The target is a thioesterase from Pseudomonadota, possibly a single domain of the full enzyme. The site is a patch of strands and neighbouring loops, with hydrophobic side chains alongside several lysines.

Target sequence: MEAIQDAISSIDTLQHMGLEILEANDNRLHIRMPKEGNTNHLGGVYAGAIFTLAEFPFGMMYVAKIGLSEMVPVVGEMTIRYLAPASGDLFVDIQVSDDEWDQIVQGTREKGKLKLEREIEVKDADGNVNSIIKATYFSLMLPK

Starting minibinder, 64 residues: NTPPVVLHLMIAIVFALDEEKEKTIDLSDYDIDDDDLDELKDMISNVEGYTYELDGDILTVYRQ

This is the structural model for those sequences.
Amino acid sequence: MEAIQDAISSIDTLQHMGLEILEANDNRLHIRMPKEGNTNHLGGVYAGAIFTLAEFPFGMMYVAKIGLSEMVPVVGEMTIRYLAPASGDLFVDIQVSDDEWDQIVQGTREKGKLKLEREIEVKDADGNVNSIIKATYFSLMLPK
Amino acid sequence: NTPPVVLHLMIAIVFALDEEKEKTIDLSDYDIDDDDLDELKDMISNVEGYTYELDGDILTVYRQ
């Protein structure tokens, strides 16, 4: 929780978004982005803010859980599909099990490079999917 | 701890080899010293299925 809050506070763009952390632990990062402060020119939610909301959480969870001394995460590719207009607050809910963390750490150690693919849903307050992101990350073993 | 140039080059190699079987880099285009190059070789050697050749400043990395 504290490490993720500190990381968000250190990034000007994320601070401007007015994010509310609903839950943050090793296995879950659940965040609300208010519409206020993230509007577009038509009174809806800015598409760039939606992308940012989906983009940043997994990398922060990885760093908080694993650190940066043995291995490092990098973003390979992210593709977003905006499925509906956003007229209110939006939510992202990233969940990573202990088994999944173990697989990432052991796979990176064993293979030196591990490709990670995730589908991330951005939802409105009613739980309807607003946007879907397909993300590719790499977990890389650092020199020792 | 890992120099930024080493991470930059390793990332470029990994992205290229996700789709291609080889990636060639002219090291003379970068500010990289012998210690940096040793660290890059270590990272490449960590990856299962990667091999490399170095001919002068020309580094070629192969994926199985």

The binder meets this site mainly through two helices and the loop after the second. Residues numbered above 64 always belong to the target. All structures and binding outcomes here are computational predictions, not laboratory measurements. Each candidate is made from, and compared with, the incumbent, the best design so far.

## Candidate 1

Asp42→Leu alters a helix 2 residue that touches target Pro143 and hydrogen-bonds to the Lys144 backbone; Tyr50→Gln alters a strand residue lying against Lys113. The candidate underperforms the start badly in silico. Leu42 still meets Pro143, but its side chain cannot hydrogen-bond, and Gln50 only grazes Lys113. Either loss could be responsible.

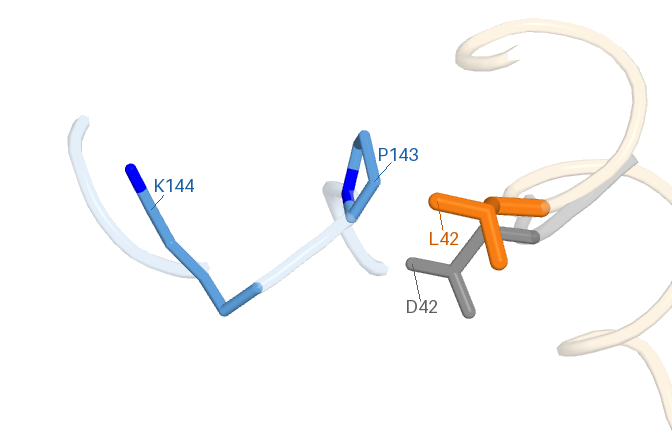
Asp42→Leu beside Pro143 and Lys144, with the old side chain gray, the new one orange and target residues blue. Dashes in these pictures mark polar contacts in a single prediction; only those that persist from model to model count as bonds in the text.

## Candidate 2

In helix 1, Val5→Ile changes a residue with no lasting target contact, and Ile11→Thr one resting on Val74. This pair outperforms the start in silico and becomes the incumbent. Thr11 keeps Val74 and Ile5 stays uninvolved, while binder Thr2 gains Leu142 and Phe15 gains Thr136. The binder may settle differently, though the mutated residues' own contacts offer no explanation.

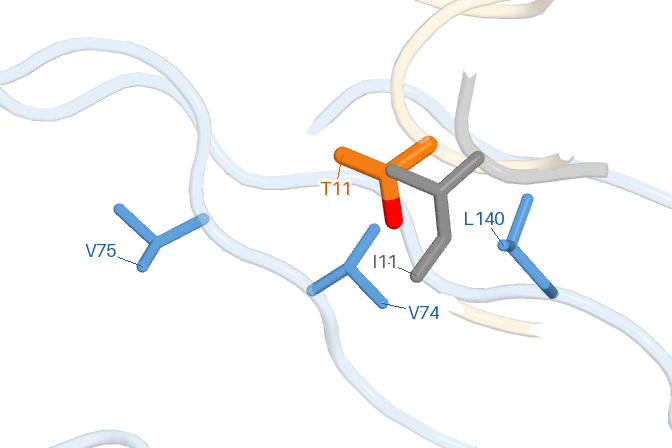
Ile11→Thr with target Val74, Val75 and Leu140.

## Candidate 3

Helix 1 receives Leu7→Tyr, Phe15→Ile and Asp18→Tyr. Leu7 brushes Val72 and Leu142; Phe15 covers Val75, Gly76, Thr136 and Phe138; Asp18 touches Phe138 and forms a salt bridge with Lys115. In silico, the result underperforms by a wide margin. It cannot be placed reliably on the target, perhaps partly because tyrosine lacks the charge to pair with Lys115.

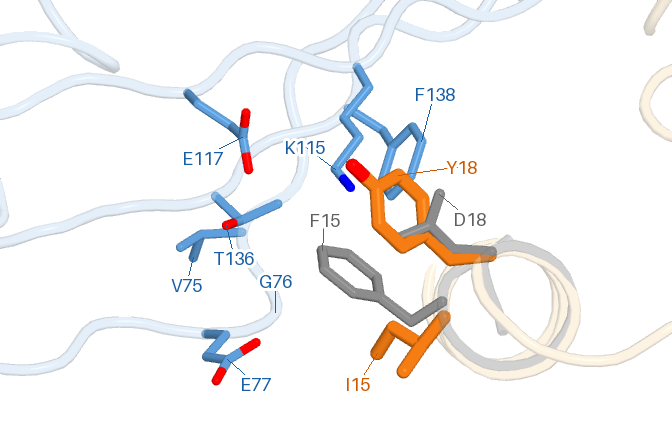
Phe15→Ile and Asp18→Tyr, laid onto the earlier pose near target Gly76, Lys115 and Phe138.

## Candidate 4

Met43→Ser and Asn46→Gln lie in helix 2. Met43 sits against Leu140, Leu142 and Pro143, while Asn46 touches Met141 and hydrogen-bonds to the Leu142 backbone. The incumbent far outperforms this candidate in silico. Ser43 scarcely reaches Pro143, Gln46 shifts onto Pro143, and binder Val47 loses Gly112. Serine probably leaves the hydrophobic patch poorly covered, though Gln46 may contribute.

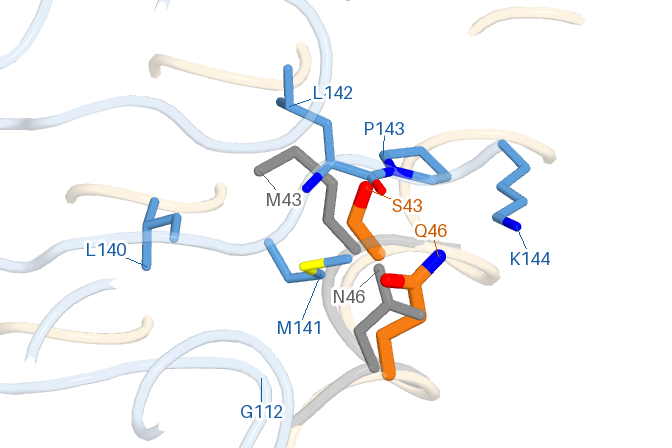
Met43→Ser and Asn46→Gln with target Gly112 and Leu140 through Lys144.

## Candidate 5

Glu39→Met changes a helix 2 contact with Pro143. Glu48→Arg changes a loop residue that meets Lys111 through packing, a salt bridge and a backbone-to-backbone hydrogen bond. The candidate roughly matches the incumbent in silico and is not kept. Met39 retains Pro143; Arg48 keeps the packing and backbone bond but pairs with Glu110. One salt bridge may substitute for the other.

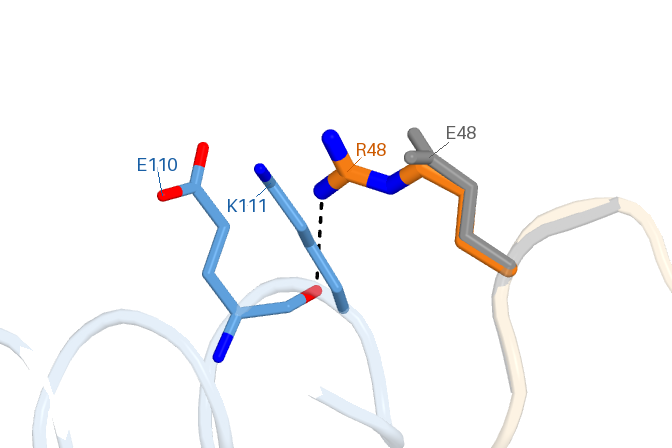
Glu48→Arg with target Glu110 and Lys111.

## Candidate 6

Val14→Tyr comes with Phe15→Ile and Glu39→Ile. Val14, in helix 1, nestles among Lys113, Phe138 and Leu140; Phe15 covers the patch around Gly76, and Glu39 touches Pro143. The trio underperforms severely in silico. No dependable binding arrangement emerges, so crowding by the large Tyr14 ring is only a guess.

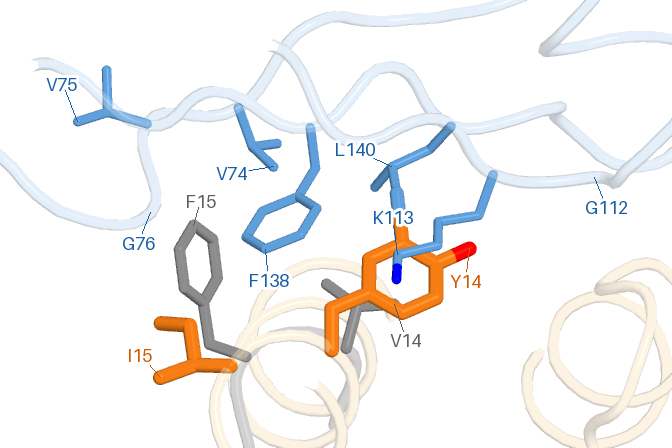
Val14→Tyr and Phe15→Ile near target Gly76, Lys113, Phe138 and Leu140.

## Candidate 7

Leu7→Ile reshapes a light contact with Val72 and Leu142, and Phe15→Leu removes the ring spanning Val75, Gly76, Thr136 and Phe138. In silico this outperforms the incumbent, and both mutations carry forward. Ile7 also brushes Val74, while Leu15 keeps only Gly76. Binder Thr2 gains Pro143, but Val14 loses Leu140, Tyr50 loses Lys113, Asn46 loses its hydrogen bond, and Glu19 nears the like-charged Glu77. These contacts do not account for the improvement.

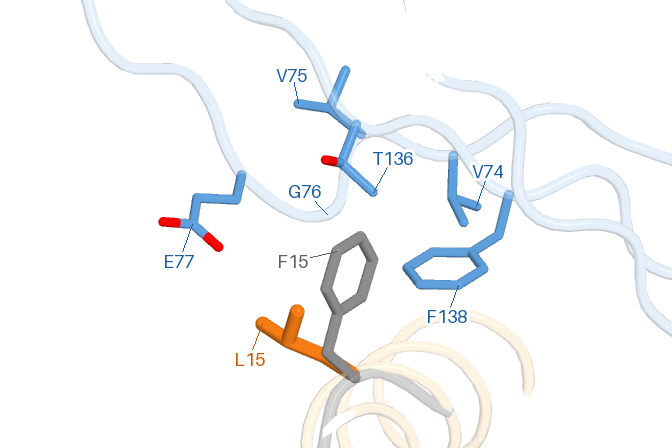
Phe15→Leu with target Val74 through Glu77, Thr136 and Phe138.

## Candidate 8

Asp18→Tyr replaces the salt-bridge partner of Lys115, and Asp42→Asn the hydrogen-bond partner of the Lys144 backbone. Together they underperform heavily in silico. The binder's placement becomes uncertain, plausibly because two negative charges vanish opposite a lysine-rich surface.

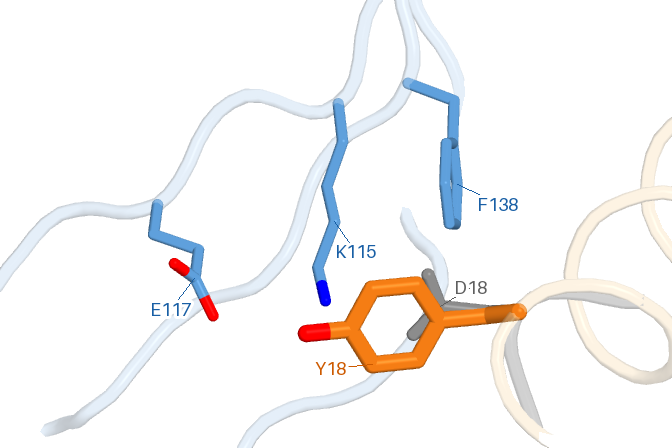
Asp18→Tyr, laid onto the earlier pose beside target Lys115, Glu117 and Phe138.

## Candidate 9

The mutations are Val14→Ile, Leu15→Tyr and Asp42→Asn. Val14 touches Lys113 and Phe138, Leu15 touches Gly76, and Asp42 engages Pro143 and Lys144. This candidate greatly underperforms in silico. Ile14 adds Leu140, and Tyr15 adds Phe138 and Val75, hydrogen-bonding to the latter's backbone, but Asn42 loses the Lys144 bond. That loss, or the added bulk, may outweigh the new contacts.

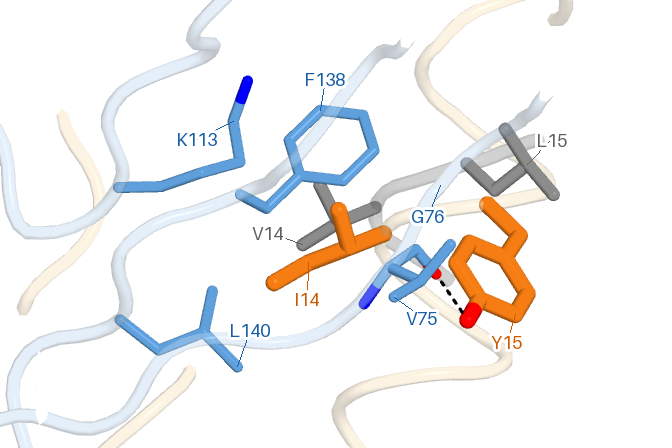
Val14→Ile and Leu15→Tyr with target Val75, Gly76, Lys113, Phe138 and Leu140.

## Candidate 10

Asp18→Asn neutralises the partner of Lys115, while Val47→Ile enlarges a loop residue against Gly112 and Lys113. In silico, the pair underperforms sharply. Ile47 keeps its neighbours, and Asn18 offers a hydrogen bond in place of the salt bridge. Binder Asp42 also loses its Lys144 bond and Glu48 its Lys111 salt bridge, suggesting a disturbance across the polar contacts.

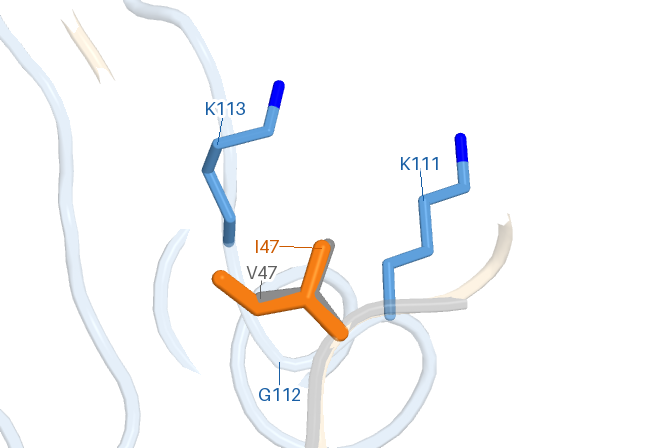
Val47→Ile with target Lys111, Gly112 and Lys113.

## Candidate 11

Leu15→Ile, Asp42→Asn and Glu48→Tyr change the residues facing Gly76, Lys144 and Lys111, respectively. The incumbent outperforms this combination by far in silico. Ile15 adds Phe138, Asn42 has no stable contact, and Tyr48 leaves Lys111 for Gly112, Lys113 and the Met141 backbone. The binder appears to shift at the expense of two polar anchors.

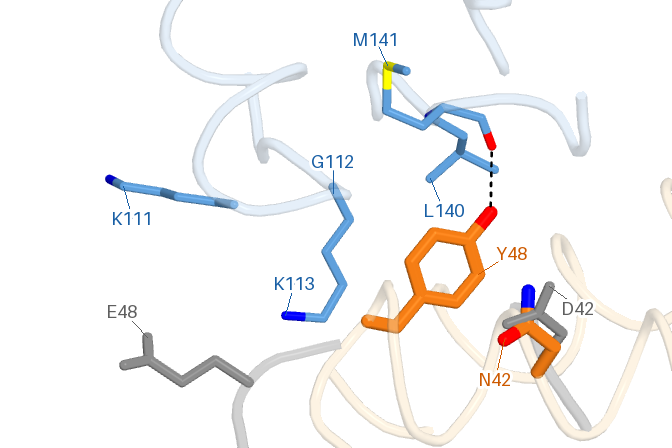
Glu48→Tyr and Asp42→Asn near target Lys111, Lys113 and Met141, with the old binder laid onto the new pose.

## Candidate 12

Glu19→Gly, Asp42→Arg and Glu48→Ser replace the acids near Glu77, Lys144 and Lys111, respectively. The candidate underperforms in silico. Gly19 makes no lasting contact, Arg42 keeps only Pro143, and Ser48 holds the Lys111 backbone bond without the salt bridge. Any relief from repulsion by Glu77 seems insufficient to offset the polar losses.

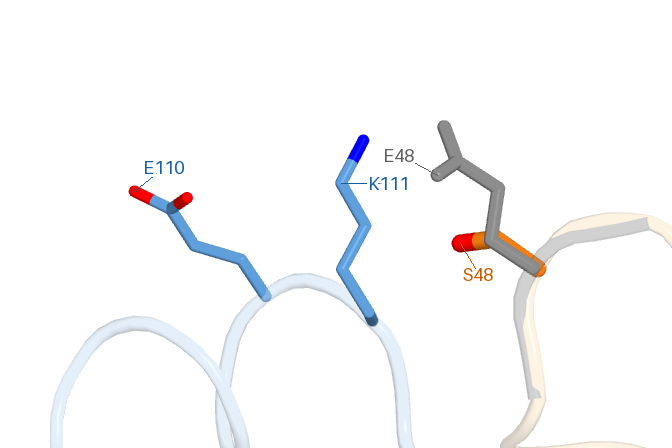
Glu48→Ser with target Glu110 and Lys111.

## Candidate 13

Val14→Lys changes the residue against Lys113 and Phe138, and Glu39→Lys one against Pro143. In silico, they underperform drastically. No trustworthy complex is predicted; added positive charge probably suits this lysine-rich site poorly, especially at the hydrophobic position 14.

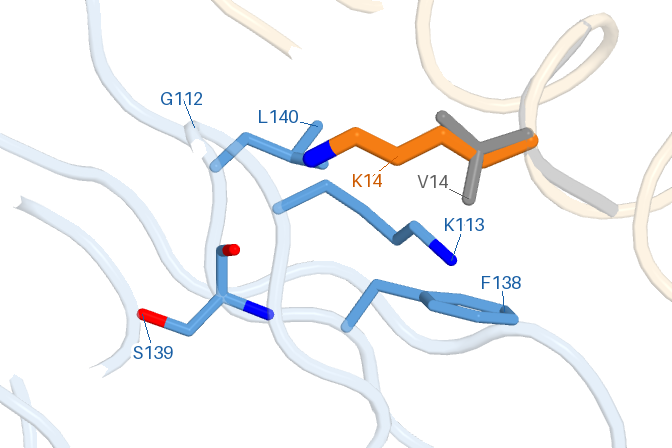
Val14→Lys, laid onto the earlier pose near target Lys113, Phe138 and Leu140.

## Candidate 14

Asp42→Tyr and Glu48→Pro replace residues hydrogen-bonded to the backbones of Lys144 and Lys111. The result underperforms by a large margin in silico. Tyr42 still touches Pro143 and Pro48 touches Lys111, but both hydrogen bonds and the Lys111 salt bridge disappear, a likely cause. Proline has no backbone NH to donate.

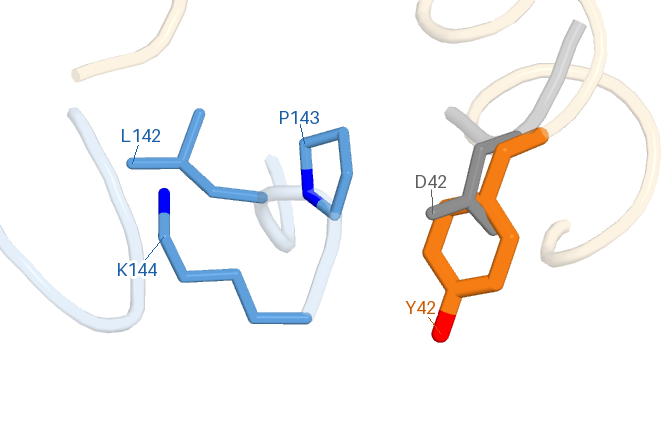
Asp42→Tyr with target Leu142, Pro143 and Lys144.

## Candidate 15

Ala12→Met joins Leu15→Ile and Asp42→Glu. Ala12, in helix 1, has no regular target contact; Leu15 touches Gly76, and Asp42 engages Pro143 and the Lys144 backbone. This candidate outperforms the incumbent in silico and replaces it. Met12 stays off the interface, Ile15 and Glu42 preserve their predecessors' contacts, and binder Val14 regains Leu140. Better packing with the acid retained may help, but no single mutation can be credited.

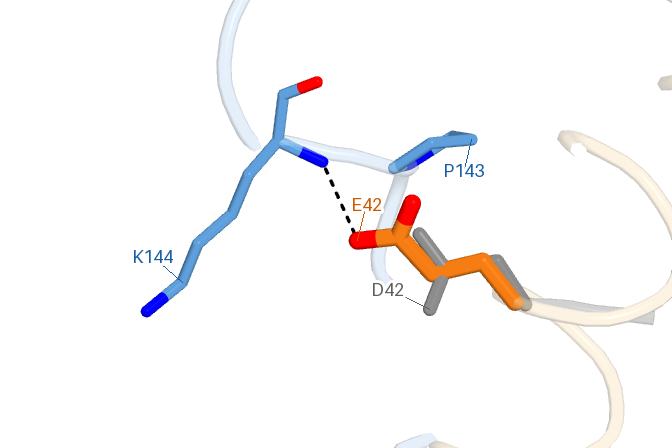
Asp42→Glu with target Pro143 and Lys144.

## Candidate 16

Asp18→Leu and Glu42→Ala put nonpolar side chains where acids meet Lys115 and the Lys144 backbone. The pair strongly underperforms in silico. The binder finds no reliable position, possibly because neither replacement can make those polar contacts.

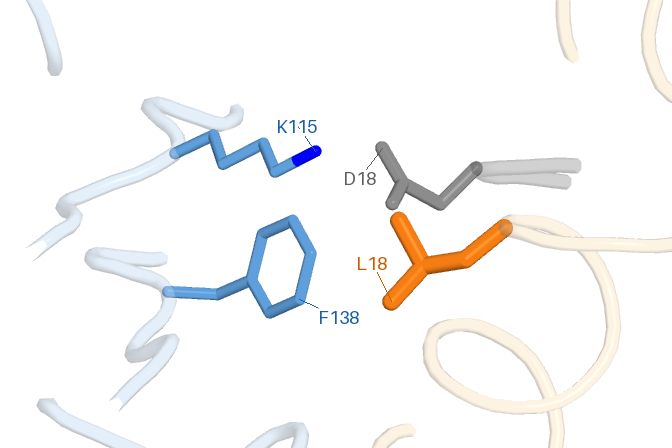
Asp18→Leu with target Lys115 and Phe138.

## Candidate 17

Ile15→Thr, Glu42→Ser and Asn46→Pro change residues that contact Gly76, the Pro143–Lys144 segment and Met141, respectively. In silico, the candidate underperforms. Thr15 keeps Gly76, Ser42 keeps only Pro143, and Pro46 leaves Met141 to skim Lys111 and Gly112. The missing hydrogen bond and proline's tendency to disrupt helices are both plausible causes.

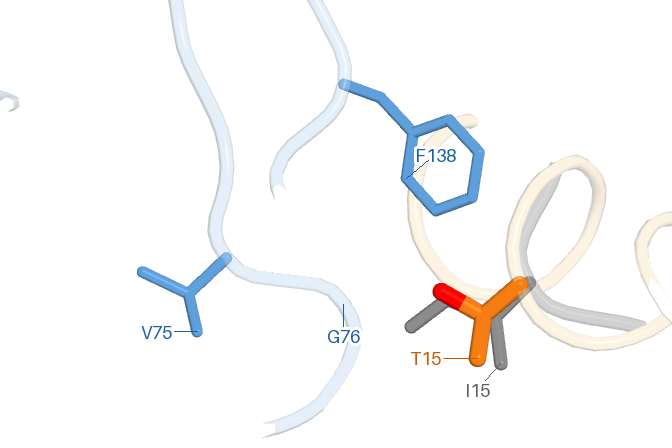
Ile15→Thr with target Val75, Gly76 and Phe138.

## The resulting design

Candidate 15 is the overall best and far outperforms the start in silico. It carries Val5→Ile, Leu7→Ile, Ile11→Thr, Ala12→Met, Phe15→Ile (by way of leucine) and Asp42→Glu.

Final sequence: NTPPIVIHLMTMIVIALDEEKEKTIDLSDYDIDDDDLDELKEMISNVEGYTYELDGDILTVYRQ

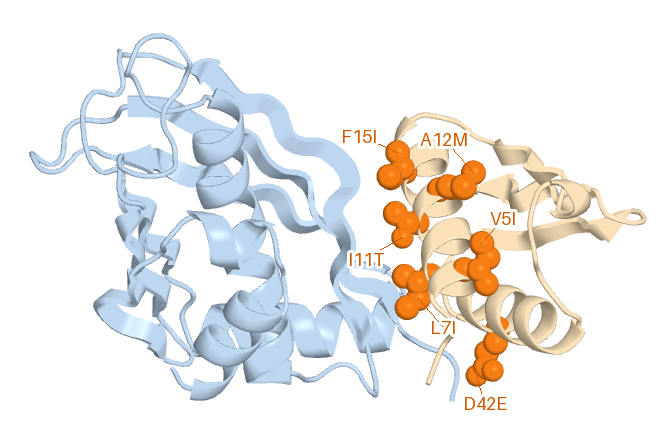
The final complex, with the target pale blue, the binder pale orange and side chains that differ from the start as orange spheres.

## What this target wants

Because mutations always arrive in groups, preferences at single positions are inferences. The predictions favor two acidic anchors on the binder: Asp18 paired with target Lys115, and Asp or Glu at 42 bonded to the Lys144 backbone. They also favor a backbone bond from position 48 to Lys111, with a side chain that finds an opposite charge, as Glu and Arg both do.

For packing, the predictions favor compact Val14 against Lys113, Phe138 and Leu140, and Met43 across Leu140, Leu142 and Pro143, supported by Asn46 on Met141 and Val47 on Gly112 and Lys113. Leu or Ile suffices at 15 over Gly76, Thr11 suits Val74, and position 39 tolerates Met.

They argue against removing either acidic anchor, putting a large or positive residue at 14, shrinking Met43, or introducing proline at 46 or 48. Extra contacts do not improve predicted binding in any candidate that gives up a polar anchor.